Interviewer: What is the target?

Designer: An N-acetyltransferase from Litoribacter, possibly just one domain of it. The binder is a nanobody, and it sits mainly on a glutamate-rich set of strands, reaching into nearby loops and helices.

Interviewer: The target sequence is: MEAITFKRNLDQSNSSIVAVEQEKEVGRIEFSLQSSKLTINHTEVSPEKRGGELAKTLVFKTKELSEEKNIGIESNCPYAKKVLQKEKE

The starting nanobody is: QVQLVESGGGLVQAGGSLRLSCAASGFTSDVWRMEWYRQAPGKEREGVARIYSDGHGTRYADSVKGRFTISRDNAKNTVYLQMNSLKPEDTAVYYCNVASWGRTGGTANYWGQGTQVTVSA

How do they meet?

Designer: Numbering runs sequentially along each chain, with no antibody scheme. In the binder's CDR1, Trp32 lies against target Arg28, Glu30, His42 and Glu44, while Arg33 forms a salt bridge with Glu30. CDR2 spans target Asn14, Glu30, Ser32, Asn41, His42 and Pro78, and CDR3 covers the region around Glu25 and Glu44. All the complexes are models, so both structures and binding outcomes are predictions, not measurements. Each mutant is compared with the baseline, the best design up to that point.

Interviewer: The first edit to the binder is Tyr52Lys, in CDR2. What does the tyrosine do?

Designer: It hydrogen-bonds to target Glu30 and rests against both Glu30 and His42. The mutant ranks far worse, and no reliable binding pose emerges. Lysine could in principle pair with the glutamate, but a flexible chain probably cannot replace the ring's broad, flat contact.

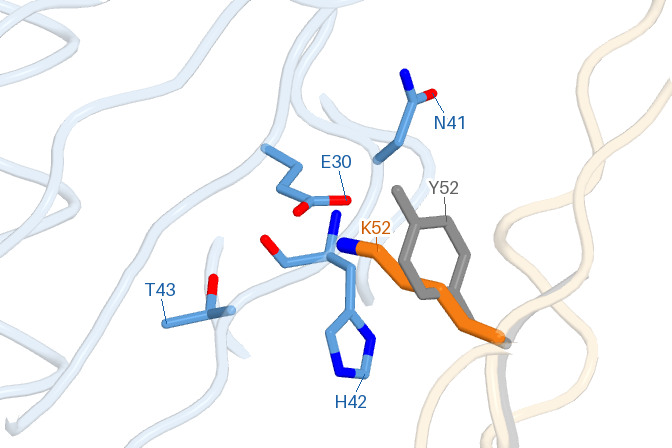
Tyr52Lys overlaid on the baseline pose near Glu30, Asn41, His42 and Thr43, with the old side chain gray, the new one orange and target residues blue. Throughout, dashed lines are the polar contacts of just the one model drawn; the text follows the consensus of the predictions, so the two can differ.

Interviewer: What about Tyr52Leu?

Designer: This puts a branched hydrocarbon in place of the ring touching Glu30 and His42. Predicted affinity decreases sharply, and the placement is uncertain. Leucine is neither flat nor able to donate a side-chain hydrogen bond, so hydrophobicity alone seems insufficient.

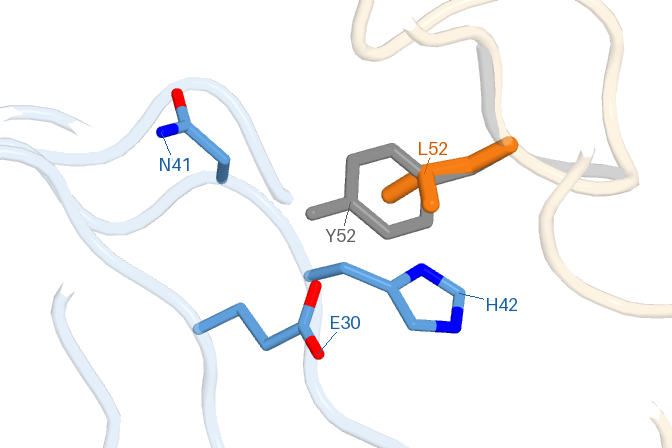
Tyr52Leu overlaid on the baseline pose beside target Glu30, Asn41 and His42.

Interviewer: And Tyr52His with Thr107Asn?

Designer: Along with that tyrosine, this changes a CDR3 threonine that hydrogen-bonds to target Glu25. The pair is predicted to weaken binding greatly, leaving no dependable pose. Histidine may be too short to reach Glu30 as tyrosine does, but either edit could be responsible.

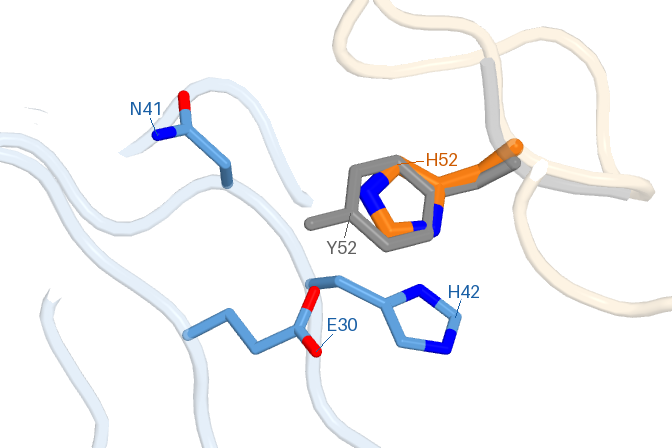
Tyr52His with target Glu30, Asn41 and His42.

Interviewer: What happens with Asp30Thr and Ser53Tyr?

Designer: Binder Asp30, in CDR1, only grazes the target's Arg50, and Ser53, in CDR2, has no lasting contact. The mutant ranks better and becomes the baseline, so both edits are carried forward. Neither new residue touches the target consistently, so the contacts do not explain the gain. Removing a negative charge near an acidic surface might help, but the two edits cannot be separated.

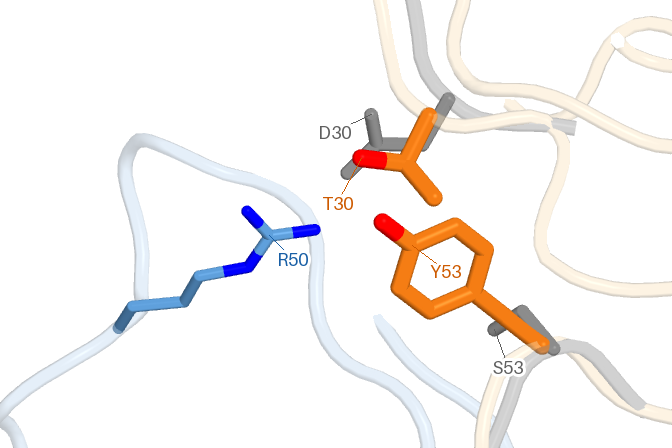
Asp30Thr and Ser53Tyr with the target's Arg50.

Interviewer: How about Tyr52Phe with Thr107Lys?

Designer: These remove two hydroxyls, which bond to target Glu30 and Glu25 respectively. The combination is predicted to be strongly deleterious, and the model cannot settle on a pose. Phenylalanine keeps the ring, so it is tempting to blame the missing tyrosine hydroxyl, but the lysine could equally be the cause.

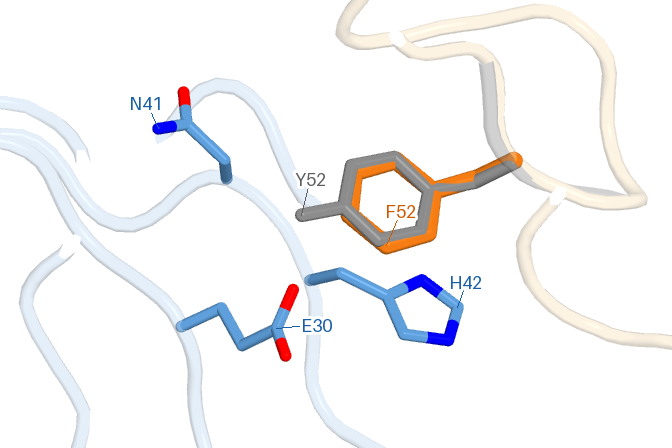
Tyr52Phe overlaid on the baseline pose near target Glu30, Asn41 and His42.

Interviewer: What about Trp101Tyr, in CDR3?

Designer: The tryptophan lies across target Glu25 to Gly27 and Glu44 to Pro47, with a hydrogen bond to Glu44. The edit is predicted to improve binding and joins the baseline. Tyrosine keeps most of that packing, gives up Pro47 and the Glu44 bond, and hydrogen-bonds to Glu25 and the backbone of Arg28. It probably suits the site by pairing a flat face with a well-placed polar tip.

Other binder contacts shift too. Tyr52 now rests against Asn41, Arg103 makes a backbone-to-backbone bond with Glu48, and Thr104 leans on Glu48 while losing its backbone bond to Lys24.

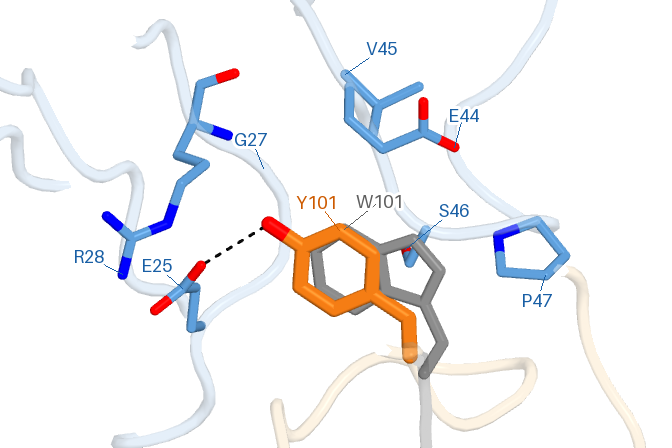
Trp101Tyr among target Glu25, Gly27, Arg28 and Glu44 to Pro47.

Interviewer: And Tyr101Arg?

Designer: It replaces the ring that lies across both strands and bonds to Glu25 and Arg28. This mutant ranks much worse, with no trustworthy pose. Although target Glu25 and Glu44 are close, a positive charge apparently cannot make up for the ring's fit.

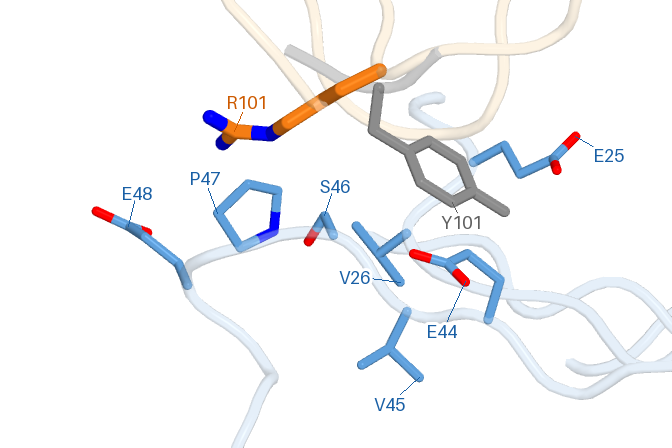
Tyr101Arg overlaid on the baseline pose near target Glu25, Val26 and Glu44 to Glu48.

Interviewer: What does Tyr52Asn do?

Designer: The baseline tyrosine bonds to Glu30 and packs against Glu30, Asn41 and His42. Asparagine is predicted to impair binding severely, and the complex is poorly defined. It can donate hydrogen bonds, but likely lacks the reach and surface area needed here.

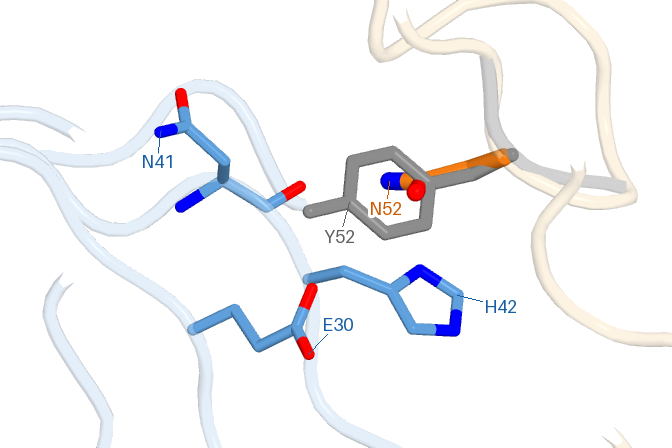
Tyr52Asn overlaid on the baseline pose beside target Glu30, Asn41 and His42.

Interviewer: How do Tyr101Lys and Gly105Lys fare together?

Designer: Tyr101 supplies the main CDR3 packing, while Gly105 just brushes target Lys24, Glu25, Val26 and Ser46. Predicted affinity decreases steeply, and no clear pose remains. Losing the ring may be enough, though adding a long side chain at the glycine could also disturb the loop.

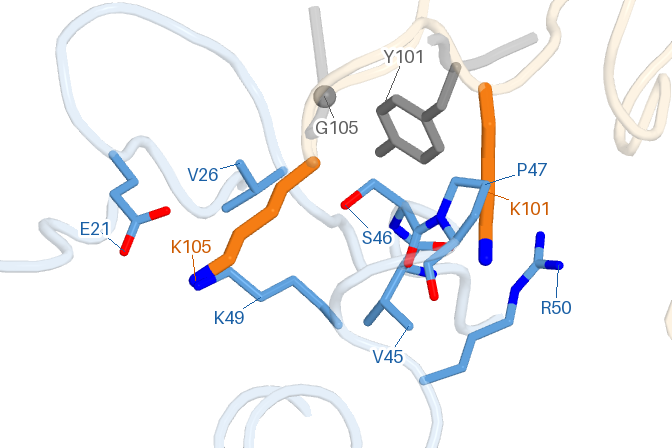
Tyr101Lys and Gly105Lys overlaid on the baseline pose, with target residues including Glu21, Val26, Ser46 and Pro47.

Interviewer: And Tyr52Arg?

Designer: Again the edit removes the tyrosine against Glu30, Asn41 and His42. It is predicted to be highly deleterious, with the binder's position unresolved. As with lysine, opposite charge does not seem to substitute for shape, perhaps partly because binder Arg33 already pairs with Glu30.

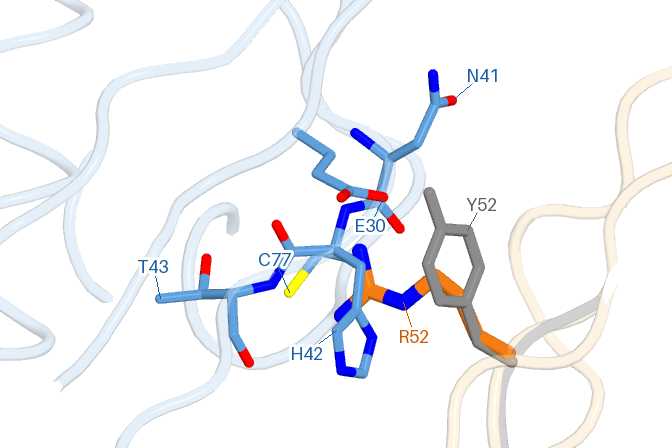
Tyr52Arg overlaid on the baseline pose near target Glu30, Asn41, His42, Thr43 and Cys77.

Interviewer: What about Tyr101Leu with Gly105Pro?

Designer: These replace the ring bonded to Glu25 and Arg28 and the glycine skimming the edge of the site. The mutant ranks far worse and has no convincing pose. Leucine cannot make the tyrosine's side-chain bonds, and proline restricts the backbone, so either could explain it.

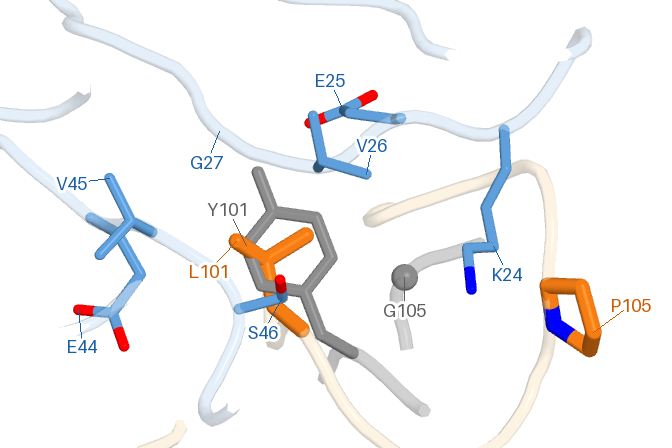
Tyr101Leu and Gly105Pro with target Lys24 to Gly27 and Glu44 to Ser46.

Interviewer: And Ser29Leu with Tyr101Asn?

Designer: Binder Ser29, in CDR1, has only a glancing contact with target Pro47, whereas Tyr101 covers both strands. Together the edits are predicted to weaken binding substantially, and the pose is uncertain. I suspect asparagine is too small to cover that surface, but the leucine's share is unknown.

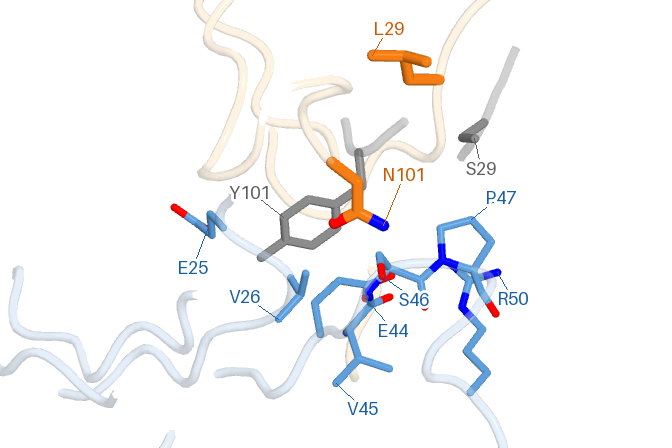
Tyr101Asn and Ser29Leu overlaid on the baseline pose, with target residues including Glu25, Glu44 and Pro47.

Interviewer: What happens with Arg50Lys and Tyr101His?

Designer: The binder's Arg50, in CDR2, hydrogen-bonds to target Asn14 and the backbone of Ser13, and Tyr101 bonds to Glu25 and Arg28. Predicted affinity decreases markedly, with no stable placement. Both swaps look conservative, yet each shortens a side chain whose bonds may depend on its reach. Their effects cannot be told apart.

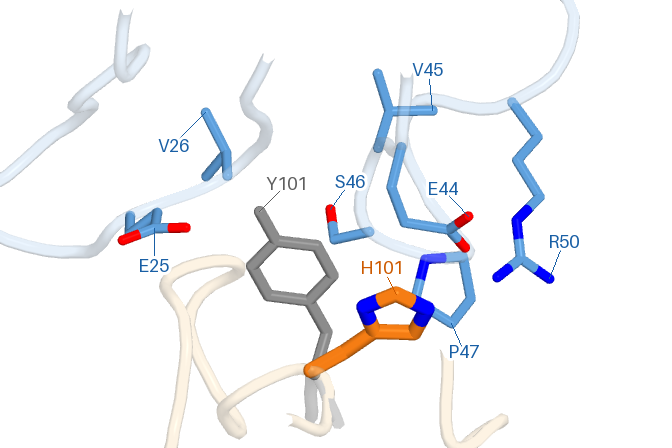
Tyr101His overlaid on the baseline pose, with target residues including Glu25, Val26, Glu44 and Ser46.

Interviewer: And Tyr101His with Gly106Ser?

Designer: Besides the ring across the strands, this changes a glycine whose backbone bonds to the backbone of target Glu25. The mutant ranks much worse, again without a reliable pose. Histidine is common to both of these pairs, which casts suspicion on it, though it never appears alone. Serine might also strain the loop.

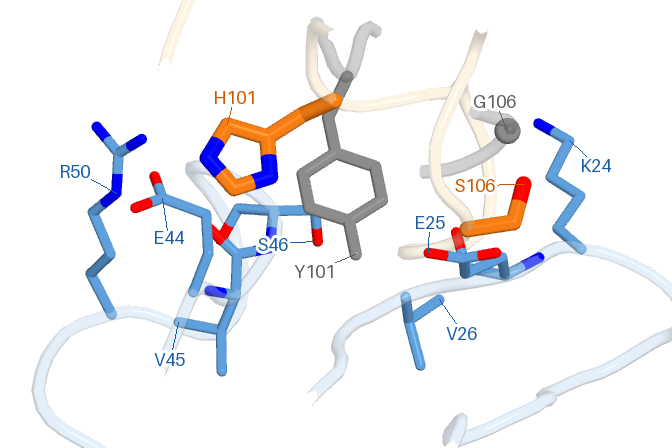
Tyr101His and Gly106Ser overlaid on the baseline pose, with target residues including Lys24, Glu25, Val26 and Glu44.

Interviewer: How about Arg103Phe with Gly106Tyr?

Designer: Both CDR3 residues make backbone-to-backbone bonds, Arg103 with target Glu48 and Gly106 with Glu25. The pair is predicted to impair binding heavily, and no pose is well supported. Backbone bonds depend on loop shape, which a bulky ring replacing glycine could distort. Losing a positive charge near Glu48 may also matter.

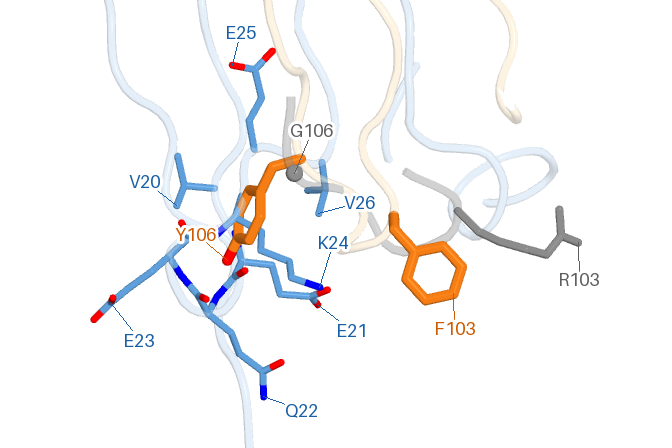
Gly106Tyr and Arg103Phe overlaid on the baseline pose near target Val20 to Val26.

Interviewer: And Tyr101Trp with Gly105Pro?

Designer: This swaps the strand-covering tyrosine back to tryptophan and replaces the lightly touching glycine. It ranks far worse, with no dependable pose. The earlier baseline carrying Trp101 does have a defined interface and differs only at position 105, so the proline is the likely culprit. The loop probably needs a backbone shape that proline cannot adopt.

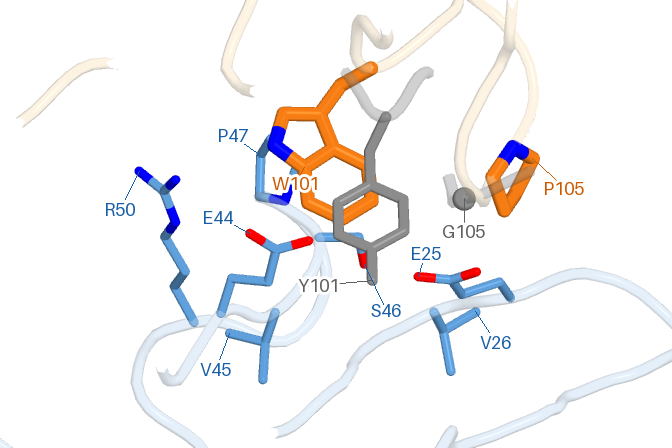
Tyr101Trp and Gly105Pro, with target residues including Glu25, Val26 and Glu44 to Pro47.

Interviewer: What does Arg50His do?

Designer: It replaces the binder arginine that bonds to target Ser13 and Asn14. The edit is predicted to weaken binding, though less drastically than the preceding mutant. Histidine only grazes Asn14, and both hydrogen bonds disappear, probably because it is too short. Elsewhere, binder Arg103 gains a salt bridge with Glu48, while Tyr101 loses its packing against Val26.

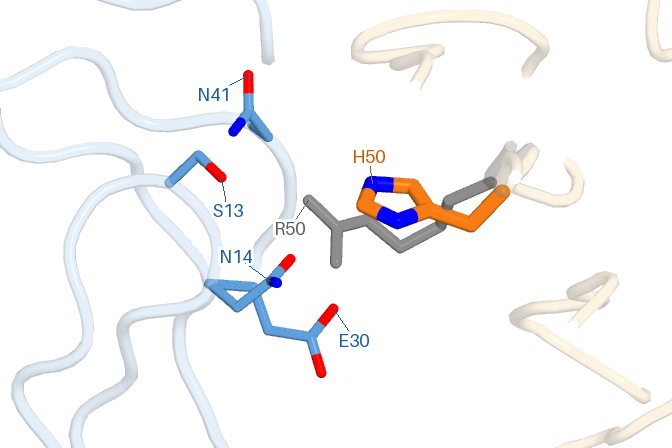
Binder Arg50His with target Ser13, Asn14, Glu30 and Asn41.

Interviewer: And Tyr101Phe with Thr107Gly?

Designer: Tyr101 bonds to Glu25 and the Arg28 backbone, and in this baseline Thr107 rests against Glu25. Predicted affinity decreases greatly. Phenylalanine keeps the same packing partners but neither hydrogen bond, and Gly107 makes a backbone bond with Glu25. Binder His56 gains a bond to the Asn76 backbone, Thr104 regains its backbone bond to Lys24, and Arg59 stops packing against Asn41. That suggests the tyrosine hydroxyl matters, although losing the threonine side chain may contribute.

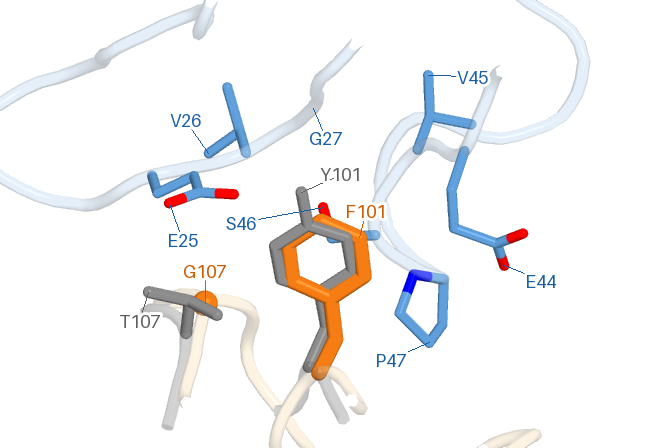
Tyr101Phe and Thr107Gly with target Glu25 to Gly27 and Glu44 to Pro47.

Interviewer: What about Gly102Phe?

Designer: This CDR3 glycine makes only faint contact with target Ser46 and Pro47. The edit is predicted to be strongly deleterious, and the pose is unresolved. Faint contact need not mean spare room: a ring may crowd the interface or bend the loop beside Tyr101.

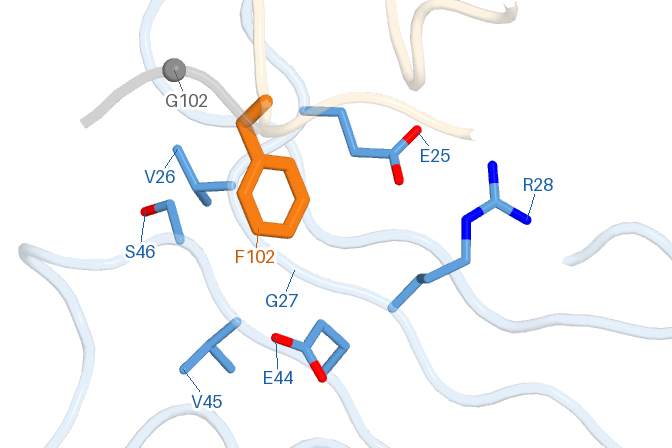
Gly102Phe overlaid on the baseline pose near target Glu25 to Arg28 and Glu44 to Ser46.

Interviewer: Which design comes out best overall?

Designer: The one carrying Asp30Thr, Ser53Tyr and Trp101Tyr. It ranks far better than the start, and its interface is predicted with confidence.

Its sequence is: QVQLVESGGGLVQAGGSLRLSCAASGFTSTVWRMEWYRQAPGKEREGVARIYYDGHGTRYADSVKGRFTISRDNAKNTVYLQMNSLKPEDTAVYYCNVASYGRTGGTANYWGQGTQVTVSA

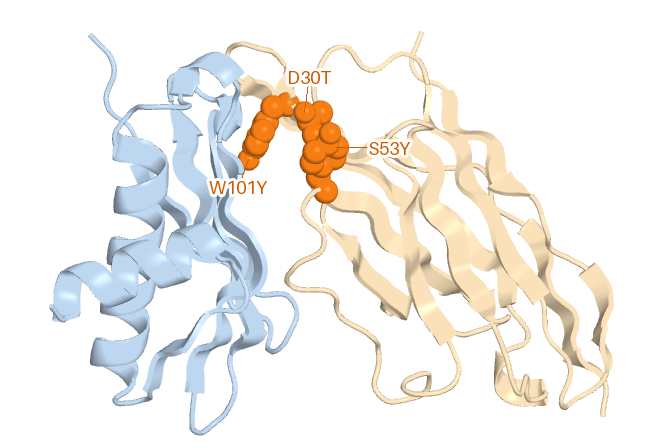
The whole final complex, with the target pale blue, the binder pale orange and side chains that differ from the start as orange spheres.

Interviewer: So what does this target want from a binder?

Designer: The predictions favor two tyrosines, each offering a flat ring and a hydrogen-bonding tip. Binder Tyr52 meets target Glu30, Asn41 and His42, and Tyr101 lies across the strands, bonding to Glu25 and the Arg28 backbone. Tryptophan is a lower-ranked alternative at 101. Binder position 50 favors arginine, long enough to reach target Ser13 and Asn14.

Binder Trp32, Arg33, His56 and Arg59 add packing and polar contacts, though no mutant probes them. Thr30 and Tyr53 are favored as a pair, for unclear reasons. In CDR3, the predictions favor keeping the glycines at 102, 105 and 106 and the backbone bonds to target Glu25 and Glu48, with the clearest warnings against bulk at 102 and proline at 105. They also argue against trading either anchoring tyrosine for a small, aliphatic or positively charged residue, however acidic the site looks.